A Minibinder Against a Stress-Response A/B Barrel Protein

The starting design was a 73-residue minibinder modelled against a stress-response A/B barrel domain-containing protein from Mycobacteriaceae.

Target sequence: MIISAQRFSFKPGVAENDKRRALASVAALAEAEPVAFAVVGEDLGDPADGFTHGFSIGLADLGALERYFDDPLHAAADRALLPLLQKTVGTGLSDDDDPDLRSKIIELHQRRADRDPEYLALLTAIPEIALLHETRLER

Starting binder: MKRPLIVLRRAPGSEPSPALRALGYRIMLELMQELAKDLDADLFSDNAEIVVLVADDGITVRYEDRVIARYTP

In silico complex, binder last:
Amino acid sequence: MIISAQRFSFKPGVAENDKRRALASVAALAEAEPVAFAVVGEDLGDPADGFTHGFSIGLADLGALERYFDDPLHAAADRALLPLLQKTVGTGLSDDDDPDLRSKIIELHQRRADRDPEYLALLTAIPEIALLHETRLER
Amino acid sequence: MKRPLIVLRRAPGSEPSPALRALGYRIMLELMQELAKDLDADLFSDNAEIVVLVADDGITVRYEDRVIARYTP
């Protein structure tokens, strides 16, 4: 199982109806063929970190992750959500013990960037992005 | 020691071209792959951050307060 999670914030001035529509499109990812579960809601972390919302997607394996990148429900969610974002930080969790799993996931992101210019344009319009970001305890 | 955190960030007040934004994202992914291969923890502090900063006139890669690479269109 690979869990893909994101913490994000909306741009200033985004209408509440647009936020609700975008969050509903993310919730609908639970119906996508490769998705085992989808949870979207308010971020429970420290507001000083600059996040307001988040989502988590469950995927059975790398094959499911690759099919997820090509899923039409995912494309619809990207079109509804990504233009509204000020900041997004992705994290990953897996019970797969493949020592190369992180590198294989990064390679899937590289291939997606090469084959999906519409997605890449939407994503890179976001002012701040991180993927597979590790949360560190402050000291 | 941990891997540095890699963040893709737009320079404040800039509106870089879609091509520069895409290049910044590819640089971020390449850095993530290179650092996945190199696990020498002594190279980085515990809270190290690498910023891929995309501005109107190019991209800088920054480690702490230092520019470690530059890319121009």

The binder's first strand ran along the target's edge strand, with backbone hydrogen bonds from L8 to target I129 and from R10 to target P127. Its first helix lay against the target's helices, placing Y25 among target A113, L120, L123, T124 and L131. Binder R3, R9 and R26 formed salt bridges with target E134, E128 and D114, respectively. Throughout, residues numbered above 73 belong to the target, and all others to the binder.

Every structure and outcome here was computed, and none was measured in an experiment.

1. The first candidate combined L8→Y/L29→E. L8 had rested on I129, and L29 on I106, H109 and Q110. The pair was predicted to be deleterious. Y8 kept the strand pairing and added a hydrogen bond to the T124 backbone, while E29 touched only Q110. A carboxylate may have been a poor fit for this partly nonpolar helical face.

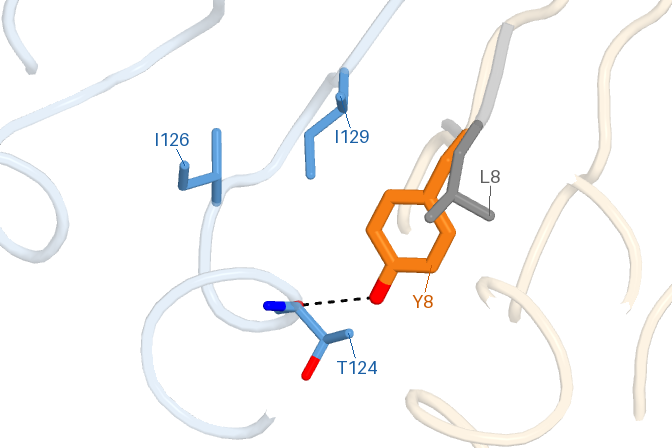
L8→Y beside target T124, I126 and I129, with the old side chain gray, the new one orange and target residues blue. Each close-up shows one of several predicted models, with close polar atoms joined by dashes; a bond that most other predictions lack is treated as absent in the text.

2. M28→W/L29→M/M32→V/N47→D altered three helix residues and one that grazed R136. M28 had touched L131, L29 the I106 patch, and M32 I106, L131 and L132. The prediction was deleterious. W28 spread onto I129 and A130, but M29 lost H109, V32 lost L132, and the R26 salt bridge disappeared. The bulky indole may have shifted the helix.

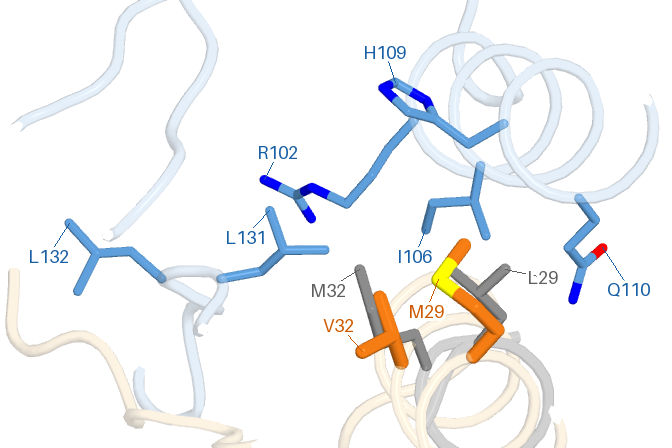
L29→M/M32→V near target I106, H109, Q110, L131 and L132.

3. Next came L5→F/R21→Q/R26→N/D46→E. L5 had contacted H133, E134 and R136, R21 had lain on T124 and A125, and R26 had bonded to D114 and the A113 backbone. D46 had no stable partner. This set was predicted to be deleterious. F5 met A130 and H133, Q21 kept only T124, and N26 scarcely reached A113. Short, uncharged asparagine could not replace the salt bridge, a plausible part of the cost.

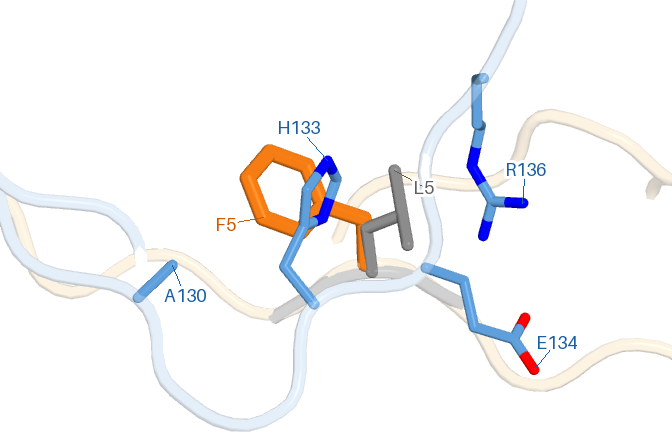
L5→F with target A130, H133, E134 and R136.

4. In K2→A/I6→V/L8→Y/A22→P, K2 and I6 had only brushed the target, L8 had paired with I129, and A22 had touched L120. The combination was predicted to be neutral, and the starting design remained the running best. Y8 again bonded to the T124 backbone, and P22 kept L120. Since tyrosine was tolerated here, suspicion for the first candidate fell on L29→E.

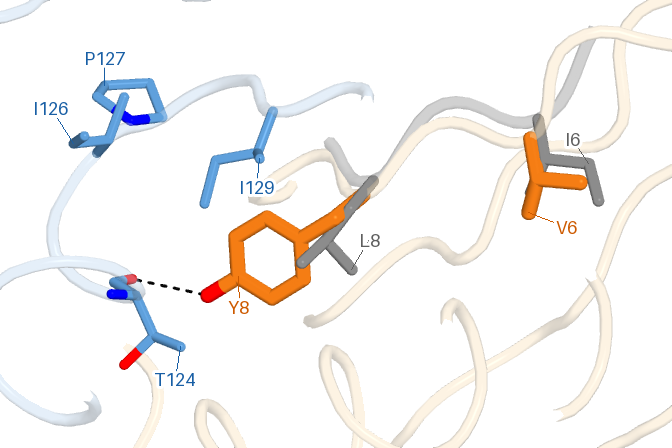
L8→Y/I6→V beside target T124, I126, P127 and I129.

5. K2→D/L29→A/M32→F/D46→F changed two peripheral residues and the two helix residues flanking I106. It was predicted to be strongly deleterious. F32 extended its contacts to R102 and H133, but A29 retained only Q110, and Q33 lost its hydrogen bonds to Q110 and the S103 backbone. A large ring one turn from a shortened side chain may have seated the helix unevenly.

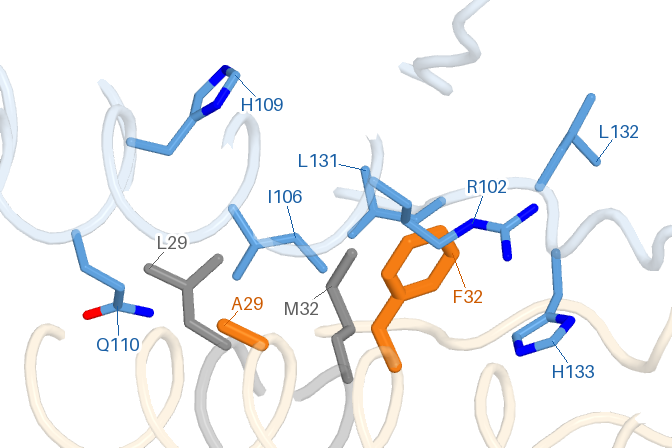
M32→F/L29→A among target R102, I106, H109, Q110, L131 and H133.

6. K2→E/P4→E/R10→Y/L29→E replaced two residues that grazed R136, the arginine on P127 and the leucine on the I106 patch. The predicted effect was strongly deleterious. E2 and E4 made new backbone hydrogen bonds with T135 and H133, and Y10 bonded to the T124 backbone, but E29 again touched only Q110. Whatever the longer strand pairing offered was apparently outweighed, perhaps by the added negative charges.

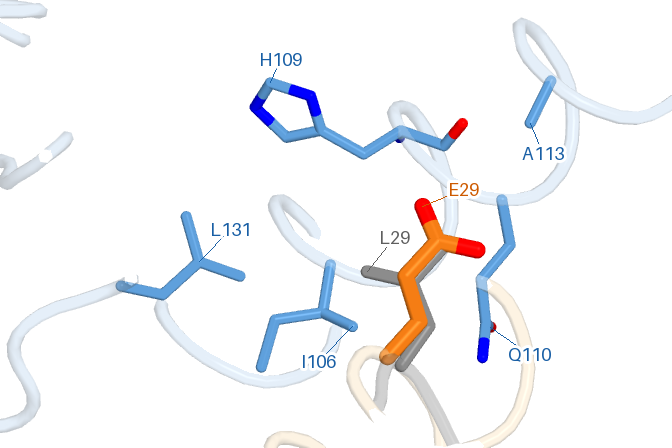
L29→E facing target I106, H109, Q110, A113 and L131.

7. Before V7→Y/L8→R/R21→Q/Q33→F, the old residues had contacted E128, I129, T124 with A125, and S103 with I106 and Q110, respectively. The candidate was predicted to be deleterious. Y7 hydrogen-bonded to H133 and R8 to the T124 and I126 backbones, while Q21 lost A125. F33 lay on S103, I106 and E107 but could not make glutamine's hydrogen bonds, which may have offset the gains along the strand.

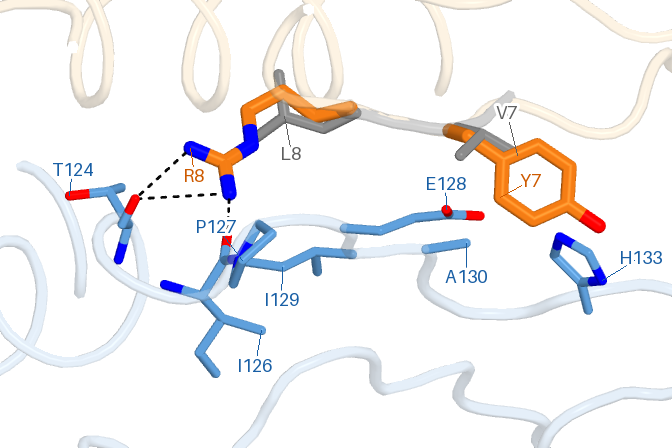
L8→R/V7→Y along target T124, I126, E128, I129, A130 and H133.

8. V7→A/R10→K/Y25→P/D46→N involved the contacts with E128 and P127, the tyrosine in the hydrophobic pocket around L120 and L123, and a free loop residue. These substitutions were predicted to be strongly deleterious, and no reliable placement of the binder emerged. P25 was the likeliest cause, since proline both removes the aromatic ring and breaks backbone hydrogen bonding within a helix.

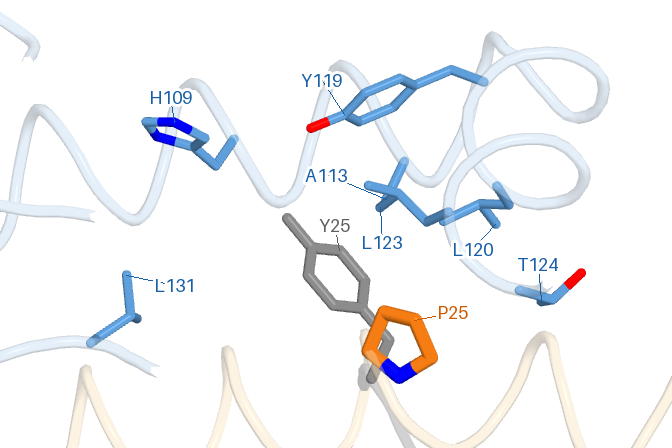
Y25→P with target A113, Y119, L120, L123, T124 and L131.

9. L8→M/R10→A changed the residues paired with I129 and P127. The result was predicted to be neutral, leaving the running best unchanged. M8 moved its side-chain contact to T124, and A10 no longer lay against P127, yet both backbone pairings survived. This end of the strand seemed to depend mainly on its main chain.

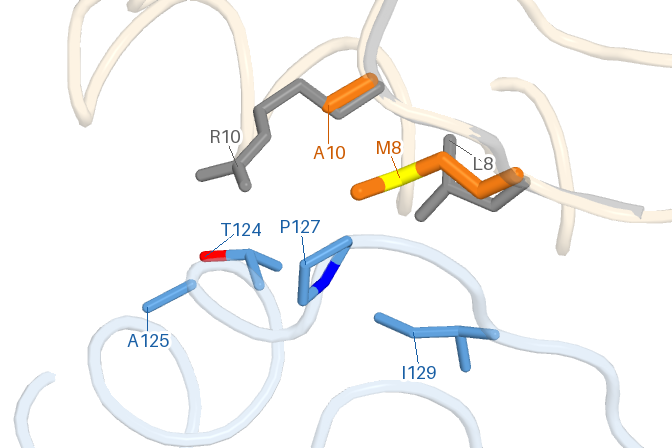
L8→M/R10→A near target T124, A125, P127 and I129.

10. In R3→S/P4→F, the arginine had bridged to E134 while sitting near the like-charged R102, and the proline had barely met R136. The pair was predicted to be beneficial and became the running best. S3 made little contact, but F4 lay on T135 and paired its backbone with H133, while K2 paired with T135. Proline lacks a backbone NH, so its removal probably let the shared sheet lengthen. Relief of repulsion from R102 may also have helped, although both changes had accompanied the deleterious sixth candidate too.

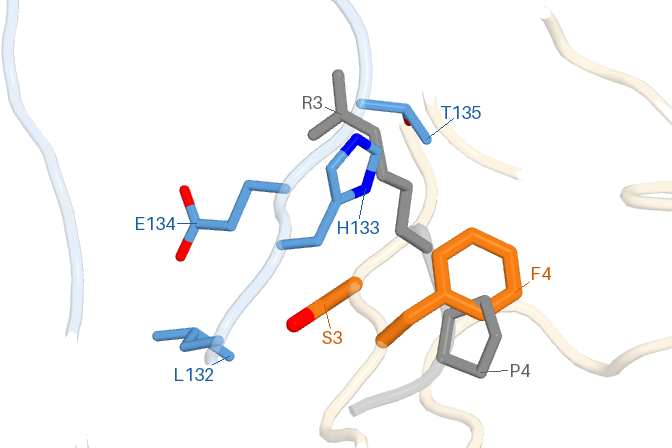
R3→S/P4→F beside target L132, H133, E134 and T135, with the old binder superposed on the new pose.

11. V7→F/A22→V/R26→N/E30→F was built on this new background, where V7 touched E128, A22 touched L120, R26 bridged to D114 and E30 hydrogen-bonded to Q110. The set was predicted to be strongly deleterious. F7 added A130 and V22 kept L120, but N26 had no stable contact, and neither F30 nor Q33 bonded to Q110. The helix had lost several polar attachments at once, a likely reason for the decline.

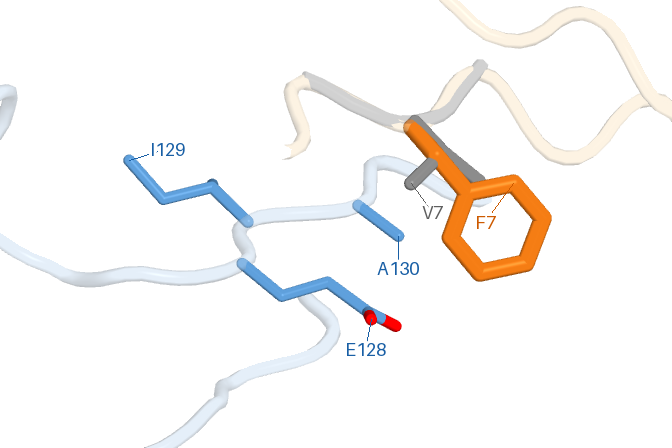
V7→F over target E128, I129 and A130.

12. A22→Q/M32→A enlarged the residue on L120 and shortened the one on I106, L131 and H133. It was predicted to be neutral and was not carried forward. Q22 added T124, while A32 kept only I106. Either the methionine contributed little, or the two substitutions compensated for each other.

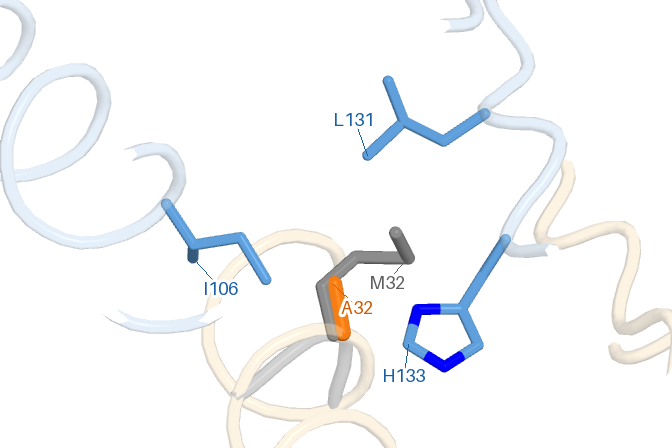
M32→A with target I106, L131 and H133.

13. R21→F/R26→H replaced the helix arginines on T124 and D114. A deleterious effect was predicted. F21 touched L123 as well as T124, but A22 lost L120 and Y25 lost T124. H26 lay on A113 and made a hydrogen bond to D114 in place of the salt bridge. Mostly uncharged histidine was probably a weaker partner for aspartate, and the new phenyl ring may have crowded its neighbors.

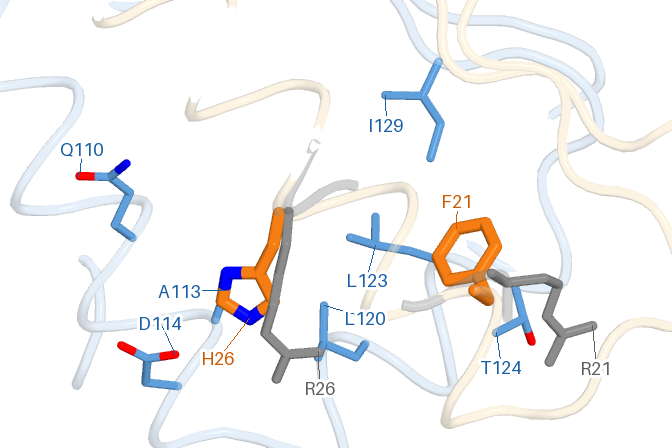
R21→F/R26→H near target A113, D114, L120, L123 and T124.

14. In S3→R/F4→I/Y25→W/D40→F, S3 had skimmed the target strand, F4 had contacted H133 and T135, and Y25 had touched A113, L120, L123 and T124. D40 had no stable contact. The candidate was predicted to be beneficial and became the running best. R3 lay on L132 and regained the E134 salt bridge, now without approaching R102. I4 kept the H133 pairing, W25 exchanged A113 for L131, and F40 stayed off the target. The restored charge pair and a fuller pocket were both plausible contributors, though neither was tested alone.

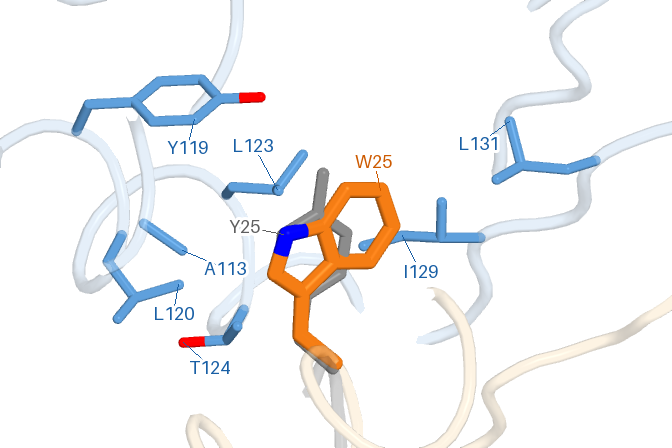
Y25→W among target A113, L120, L123, T124 and L131.

15. M1→K/I4→H/E30→T/L35→Q changed the residue on E134, two on H133 and one that brushed Q110. Together they were predicted to be strongly deleterious. K1 touched T135 and came close to the positive R102, while Q33 lost its bond to Q110. H4 and Q35 kept their H133 contacts. Charge repulsion and the loss of three hydrophobic side chains may each have counted.

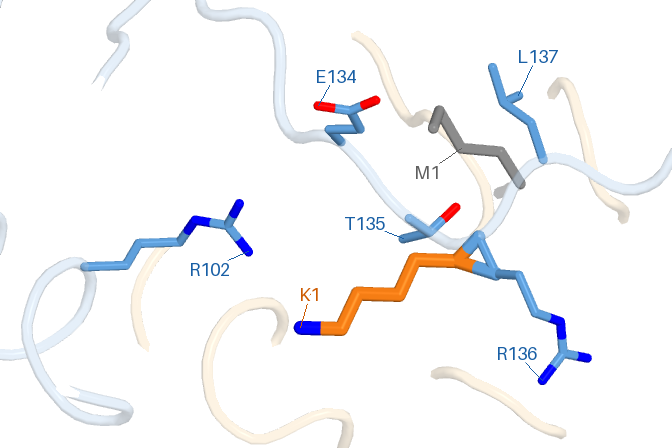
M1→K near target R102, E134, T135 and L137, with the old binder superposed on the new pose.

16. M1→F/I4→L/L5→I/R21→K involved contacts with E134, H133, A130 with L132, and T124, respectively. Although chemically conservative, the set was predicted to be strongly deleterious. F1 moved to T135 and I5 lost L132, while L4 and K21 kept their partners. These modest contact changes did not explain the size of the effect.

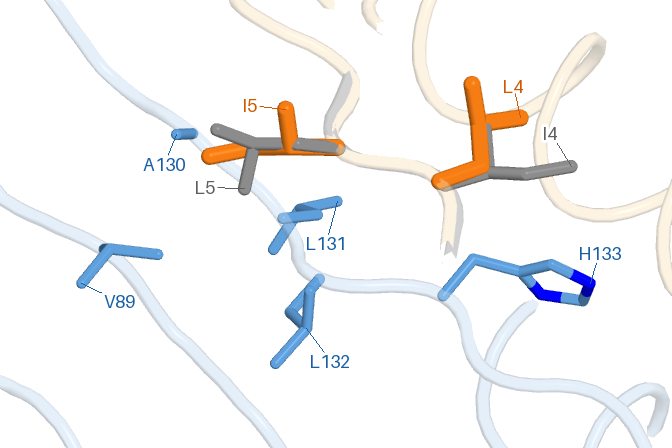
L5→I/I4→L beside target V89, A130, L131, L132 and H133.

17. In I4→L/V7→M/L35→F/D38→L, I4 and L35 had met H133, V7 had touched E128, and D38 had no stable partner. This candidate was predicted to be strongly deleterious. L4 kept its pairing, M7 shifted to A130, F35 added T135 and L38 grazed L137. Elsewhere, W25 lost L131 and R26 lost its bond to the A113 backbone. Extra bulk at position 35 may have displaced the helix, and losing two β-branched residues may have loosened the strand.

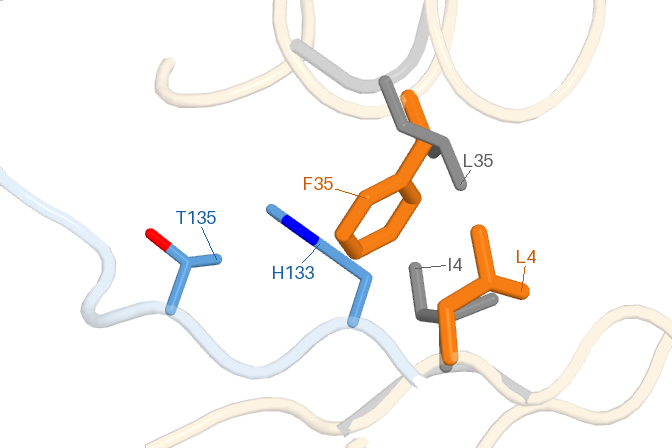
I4→L/L35→F with target H133 and T135.

The best design overall was candidate 14, which was predicted to improve on the start and had a confidently modelled interface. Its net substitutions were P4→I/Y25→W/D40→F, position 3 having returned to arginine.

Final binder: MKRILIVLRRAPGSEPSPALRALGWRIMLELMQELAKDLFADLFSDNAEIVVLVADDGITVRYEDRVIARYTP

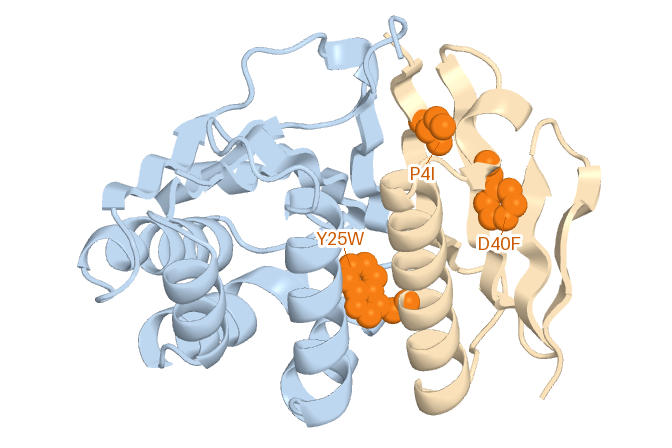
The final complex, with the target pale blue, the binder pale orange and side chains that differ from the start as orange spheres.

The predictions favored a binder that extended the target's sheet, with the backbone at positions 2, 4, 6, 8 and 10 paired to target T135, H133, L131, I129 and P127. Position 4 did best without proline, with isoleucine in the best design, and the side chains at 8 and 10 tolerated some variation. On the helix, the favored arrangement placed a large aromatic residue at 25 against L120, L123, T124 and L131, leucine at 29 against H109 and Q110, and glutamine at 33 bonded to S103 and Q110. Arginines at 3, 9 and 26 matched the acidic E134, E128 and D114.

The predictions disfavored proline at 25, a charged or very small residue at 29, loss of the arginine at 26, and positive charge near target R102. Every candidate that replaced M1, L5, V7, R21 or L35 also fared worse. Because substitutions always came in groups, these preferences remained inferences about the modelled complex.